Mutations in an antibody Fv against a phenylacetic acid degradation protein

Target, a phenylacetic acid degradation protein from Betaproteobacteria: MVLALPYSDRVTQQQGGFHGGAMGALADIAGGYAGLTVAPEGMEVTTAEYKINFLASFSSGELQATGQVVRTGKRLIVTTAEVRHVAPDGTVSDCALMQQTLVPVPRAYA

Starting antibody Fv: VH: QVQLVQSGAEVKKPGASVKVSCKGSGYNFKYNDVHWVRQAPGQRLEWIGEIIPYNGGTRYNQKFKGRVTLTVDISASTAYMELSSLRSEDTAVYYCARYRFPRIYIDIWGQGTLVTVSS VL: DVVMTQSPLSLPVTPGEPASISCRSSQSRPFIFFYFAYNWYLQKPGQSPQLLIYGVSNRFSGVPDRFSGSGSGTDFTLKISRVEAEDVGVYYCMQTQETPYTFGQGTKVEIK

Numbering is sequential along each chain. In the starting design, light-chain CDR-L1 pairs with the target's N-terminal strand, V2 to P6. Heavy-chain CDR-H3 meets target helix residues Y33 and L36, and the heavy-chain loops also reach target loop residues E41, G42, R107 and Y109. All structures and mutation effects here are computed, not measured.

1. Q: How does light-chain F31->G affect complex formation? A: It is predicted to leave it about the same, so the starting design stays. The ring rests against target L5 and V11, whereas glycine only grazes A4, L5 and P6. That hydrophobic contact appears dispensable.

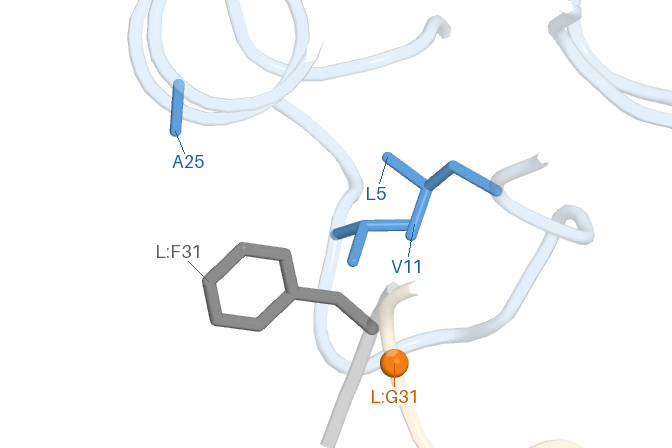
Light-chain F31->G, with the old side chain in gray, the new residue in orange and target L5, V11 and A25 in blue. Dashes in these pictures mark polar contacts in a single prediction; only those that persist from model to model count as bonds in the text.

2. Q: What does heavy-chain N55->E / light-chain P30->Y / light-chain I32->E do to recognition of the target? A: Predicted recognition suffers, and the mutant is set aside. Beforehand, N55 hydrogen-bonds to the target R107 backbone, I32 contacts target L3 and L26, and P30 has no lasting partner. The mutant cannot be placed reliably. A charge beside two leucines could be costly, but the mutations cannot be judged separately.

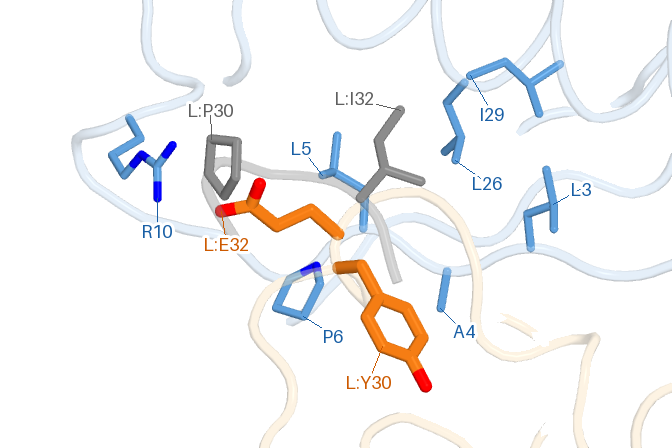
Light-chain I32->E / P30->Y with target L3 to P6, R10, L26 and I29.

3. Q: Is binding increased, decreased or unchanged by heavy-chain F101->Y / heavy-chain P102->K / light-chain F31->P? A: Predicted binding is greatly increased, making this the best design so far. Y101 keeps the ring's contacts with target L36 and R107, adds M43, and hydrogen-bonds to the G42 and M43 backbone. K102 retains target L36 while reaching T37 and bonding to the A39 backbone. P31 gives up target L5 and V11. Satisfying the target's polar backbone groups plausibly helps, though no single mutation can take the credit.

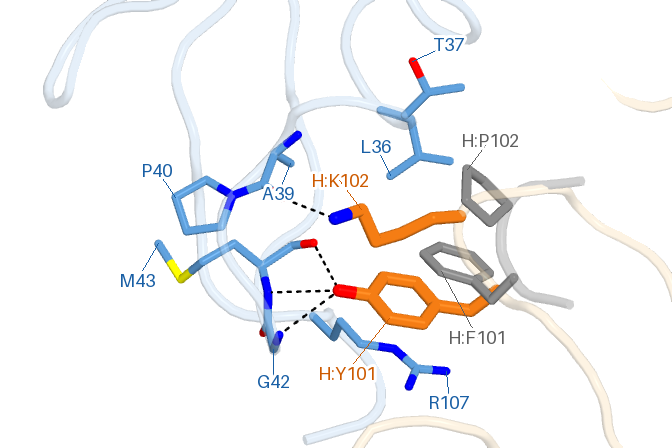
Heavy-chain F101->Y / P102->K with target L36, T37, A39, G42, M43 and R107.

4. Q: What affinity change is expected for heavy-chain D33->Q / heavy-chain N55->V / light-chain I32->M? A: A large predicted decrease, so mutant 3 stays. D33 forms a salt bridge with target R107, N55 now lies against target A110, and I32 brushes target L5 and I29. The mutant has no dependable modelled arrangement. Removing the charge that pairs with R107 is one likely contributor.

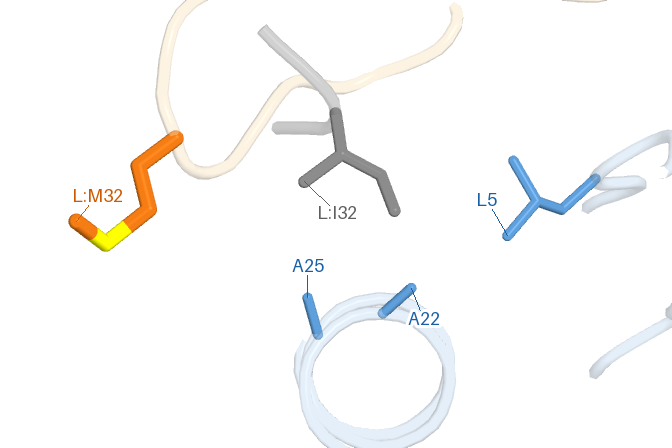
Light-chain I32->M, with the mutant laid onto the earlier design's pose, beside target L5, A22 and A25.

5. Q: Does heavy-chain N55->W / heavy-chain T58->I / light-chain F36->M make a weaker binder? A: Yes, it is predicted to be weaker and is dropped. Position 55 trades target A110 for Y109, position 58 loses its faint touch on Y109, and position 36 moves from target L3 to V2. The binder shifts, bringing light-chain F33 onto target L5 and L26 but taking heavy-chain Y101 off target L36. The new side-chain shapes may fit the earlier arrangement poorly.

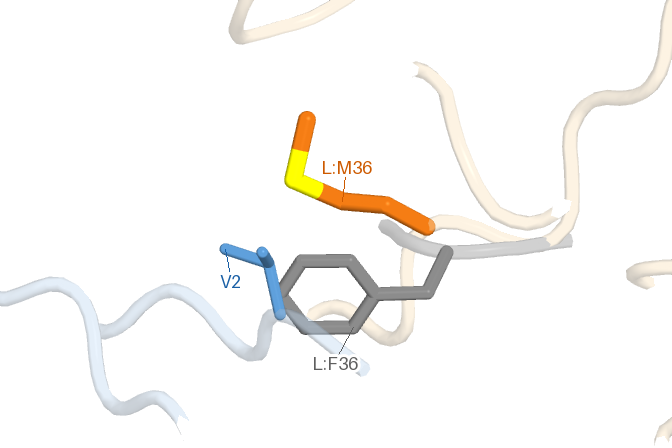
Light-chain F36->M beside target V2, with the old binder laid onto the new pose.

6. Q: Does light-chain P30->N reduce affinity? A: No, predicted affinity increases, and this becomes the best design so far. Proline has no stable contact, and asparagine only skims target R10. Nearby, however, light-chain P31 settles on target L5 and V11, and light-chain F36 gains a backbone hydrogen bond with target V2. Removing a rigid proline may let the loop follow the target strand more closely.

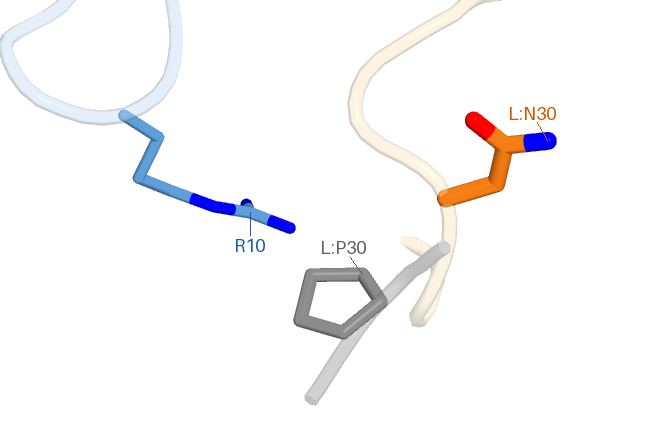
Light-chain P30->N beside target R10.

7. Q: How does heavy-chain G57->Q / light-chain P31->G / light-chain F33->I affect complex formation? A: It is predicted to have little effect, so mutant 6 stays. Q57 turns a faint touch into contact with target A108 and Y109, including a bond to the Y109 backbone. G31 loses proline's packing against target L5, R10 and V11. I33, like phenylalanine, pairs with the target A4 backbone and contacts P6. Gains and losses may cancel, or each may be small.

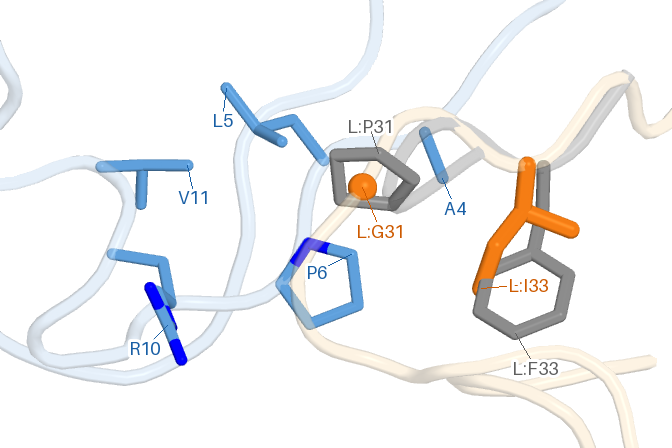
Light-chain F33->I / P31->G with target A4, L5, P6, R10 and V11.

8. Q: What does light-chain P31->H do to recognition? A: Modelled recognition looks essentially the same, and proline stays. Histidine exchanges close contact with target L5, R10 and V11 for a glancing approach to A4, L5 and P6, suggesting that proline's packing adds little.

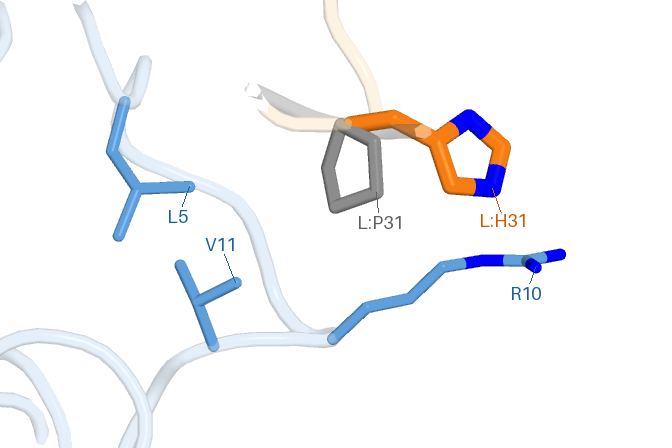
Light-chain P31->H with target L5, R10 and V11.

9. Q: Is binding increased, decreased or unchanged by light-chain F33->M? A: Essentially unchanged in the prediction, so phenylalanine stays. Side-chain contact moves from target P6 to A4, while the backbone hydrogen bond with A4 persists. Strand pairing needs no ring, which may explain why methionine here and isoleucine in mutant 7 are tolerated.

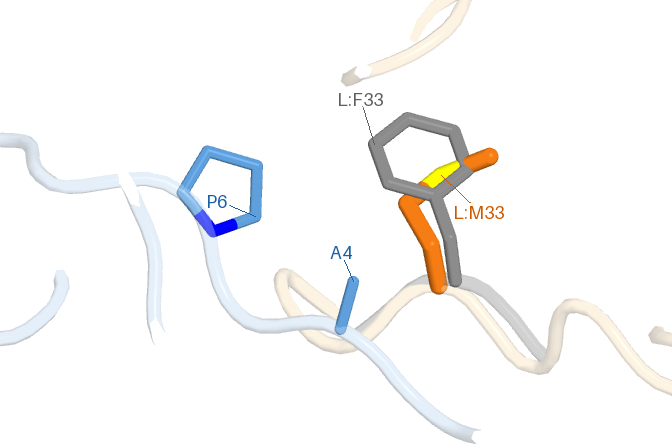
Light-chain F33->M with target A4 and P6.

10. Q: What affinity change is expected for light-chain P31->Q? A: None to speak of is predicted, and the mutation is not kept. Glutamine gives up proline's packing and just brushes target A4 to P6. Its neighbours may compensate: light-chain R29 replaces light-chain F33 against target P6, and light-chain N30 leans on target R10.

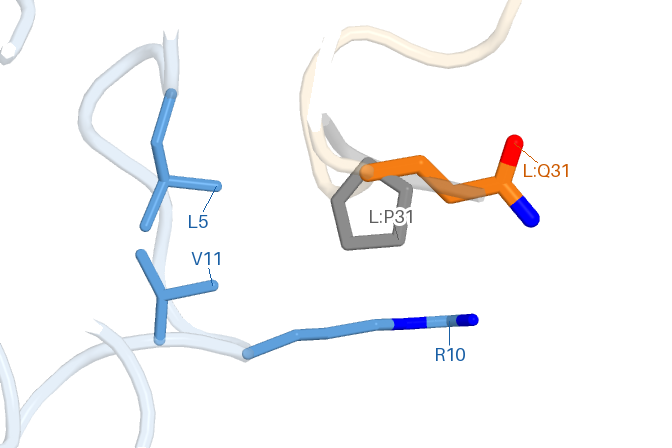
Light-chain P31->Q with target L5, R10 and V11.

11. Q: Does heavy-chain Y101->V make a weaker binder? A: Yes, predicted binding is weaker, so tyrosine stays. Valine keeps target R107 but loses the L36 and M43 packing and the bonds to the G42 and M43 backbone. Heavy-chain K102 also leaves target L36. A short, nonpolar side chain apparently cannot span this site, although the roles of ring and hydroxyl are not separated.

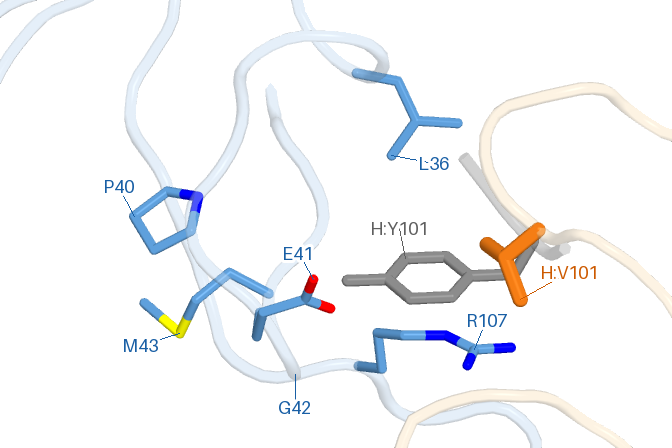
Heavy-chain Y101->V with target L36, P40 to M43 and R107.

12. Q: Does light-chain R29->L reduce affinity? A: Yes, computed affinity decreases, and arginine stays. R29 hydrogen-bonds through its backbone to target R10, while leucine finds no lasting partner. The binder shifts: heavy-chain R103 gains target Y33 and T37, but heavy-chain Y101 leaves target L36, and light-chain P31 and I32 leave target L5 and L3. Since the lost bond uses the backbone, arginine may act indirectly by supporting the loop's shape.

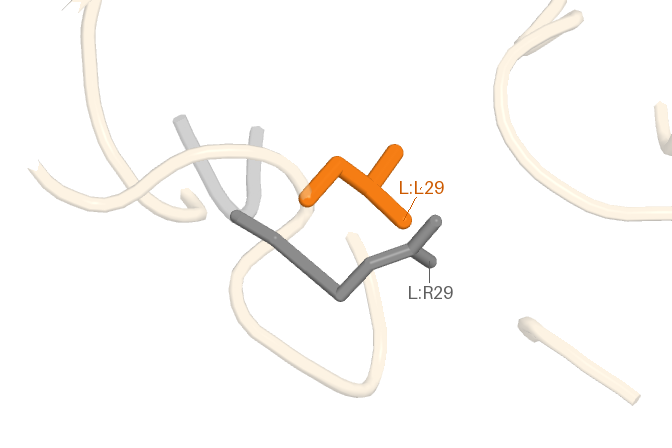
Light-chain R29->L, with no target residue near enough to be drawn.

13. Q: How does heavy-chain D33->T affect complex formation? A: Complex formation is predicted to be disfavoured, so aspartate stays. The salt bridge to target R107 becomes a hydrogen bond, and light-chain F36 loses its backbone bond with target V2. A neutral partner seems to suit the arginine less well, consistent with the glutamine in mutant 4.

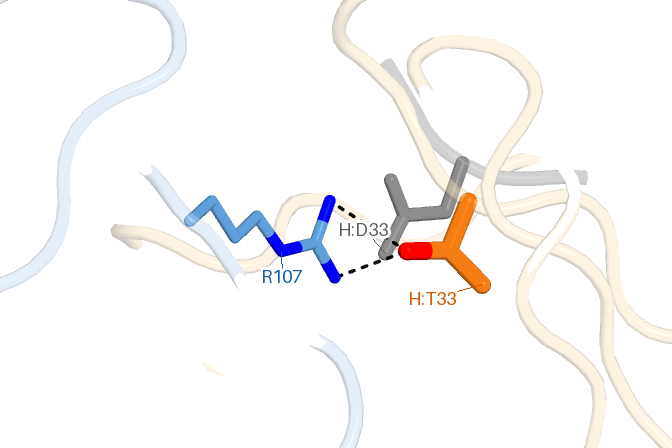
Heavy-chain D33->T beside target R107.

14. Q: What does heavy-chain Y31->F do to recognition? A: Predicted recognition is much the same, and tyrosine stays. Both rings lie against target E41 and G42, so the hydroxyl appears unnecessary here.

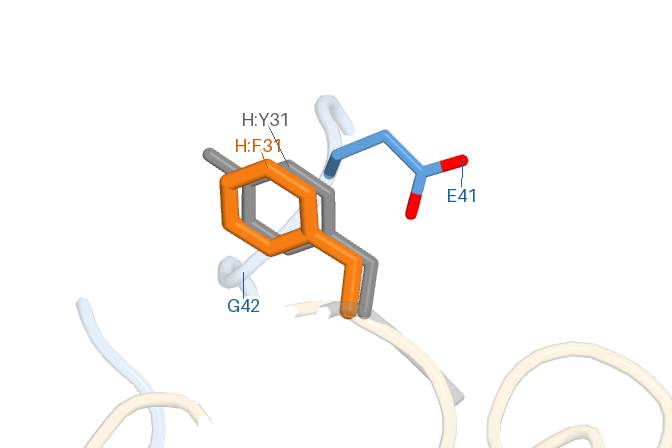
Heavy-chain Y31->F with target E41 and G42.

15. Q: Is binding increased, decreased or unchanged by heavy-chain N55->M / heavy-chain R59->K / light-chain P31->M? A: Predicted binding is increased, and this becomes the best design so far. M55 swaps a bond to the target R107 backbone for packing against A108 and Y109. R59 bonds to the target A110 backbone, whereas K59 uses its own backbone to bond to target Y109. M31 loses proline's packing and only grazes target A4 to P6. Among other rearrangements, light-chain R29 gains target P6 and a salt bridge with target E62. That bridge and the flexible, nonpolar M55 may both help, but no mutation is isolated.

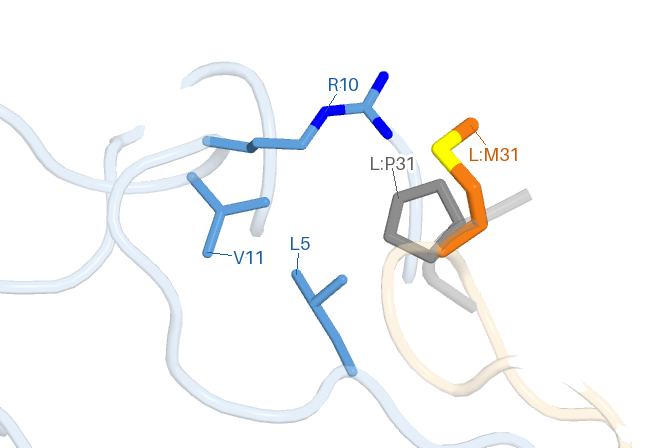
Light-chain P31->M with target L5, R10 and V11.

16. Q: What affinity change is expected for heavy-chain N28->K / heavy-chain T58->V / light-chain Y35->I? A: A large decrease is predicted, so mutant 15 stays. Position 28 skims target E41 either way, and position 58 loses a marginal contact with target Y109. Y35 pairs with the target V2 backbone, covers V2 and A4, and hydrogen-bonds to E62; isoleucine instead sits against target L3 and Y33. Heavy-chain Y101 also leaves target L36. Disturbed strand pairing is a plausible cause, though the heavy-chain mutations may contribute.

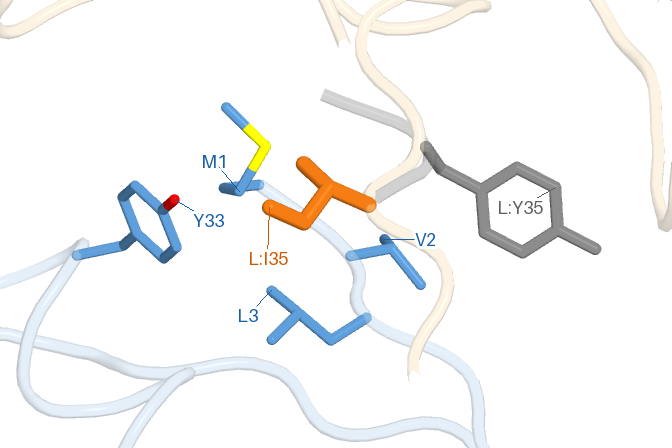
Light-chain Y35->I with target M1, V2, L3 and Y33, the old binder laid onto the new pose.

17. Q: Does light-chain M31->K make a weaker binder? A: Yes, it is predicted to be far weaker, and methionine stays. Lysine loses even the faint contact with target A4 to P6. Despite new contacts elsewhere, light-chain R29 loses its bridge to target E62, and heavy-chain Y101 loses its bond to target G42 and its packing on M43. Local contacts do not explain so large an effect. Since varied uncharged residues are tolerated here, a positive charge near target R10 may be responsible.

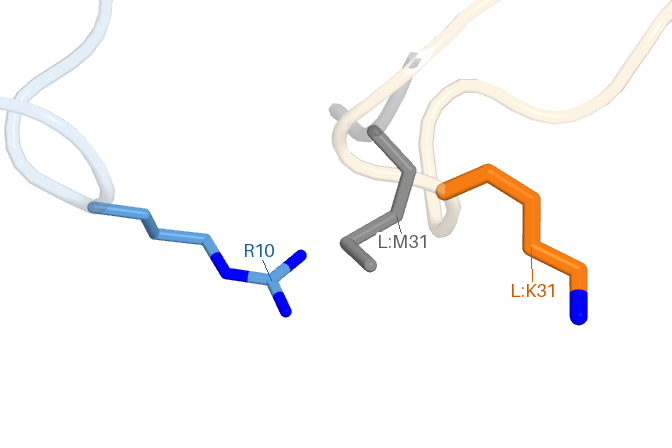
Light-chain M31->K beside target R10.

The best design overall is mutant 15: VH: QVQLVQSGAEVKKPGASVKVSCKGSGYNFKYNDVHWVRQAPGQRLEWIGEIIPYMGGTKYNQKFKGRVTLTVDISASTAYMELSSLRSEDTAVYYCARYRYKRIYIDIWGQGTLVTVSS VL: DVVMTQSPLSLPVTPGEPASISCRSSQSRNMIFFYFAYNWYLQKPGQSPQLLIYGVSNRFSGVPDRFSGSGSGTDFTLKISRVEAEDVGVYYCMQTQETPYTFGQGTKVEIK

It carries heavy-chain N55->M / R59->K / F101->Y / P102->K and light-chain P30->N / F31->M. It is predicted to bind far better than the start, with a confidently modelled interface.

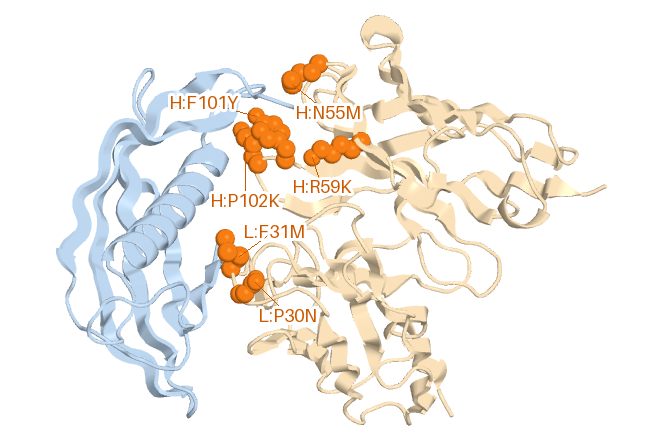
The whole final complex, with the target in pale blue, the binder in pale orange and side chains that differ from the start as orange spheres.

On the heavy-chain side, the predictions favour an acid at 33 to pair with target R107, and tyrosine at 101 to span L36, M43 and R107 while bonding to the target backbone. Either tyrosine or phenylalanine serves at 31. Heavy-chain K102 by the target helix, and M55 and K59 by target Y109, are favoured only as parts of combinations.

On the light-chain side, they favour a loop whose backbone at 33, 35 and 36 pairs with the target's N-terminal strand, supported by arginine at 29 and asparagine rather than proline at 30. Hydrophobic I32 and aromatic Y35 and F36 seem worth keeping, although each is changed only alongside other mutations. Light-chain 33 accepts other hydrophobic residues, and light-chain 31 accepts varied uncharged ones. The predictions argue against neutralising heavy-chain D33, shrinking heavy-chain Y101 to valine, or placing leucine at light-chain 29 or lysine at light-chain 31.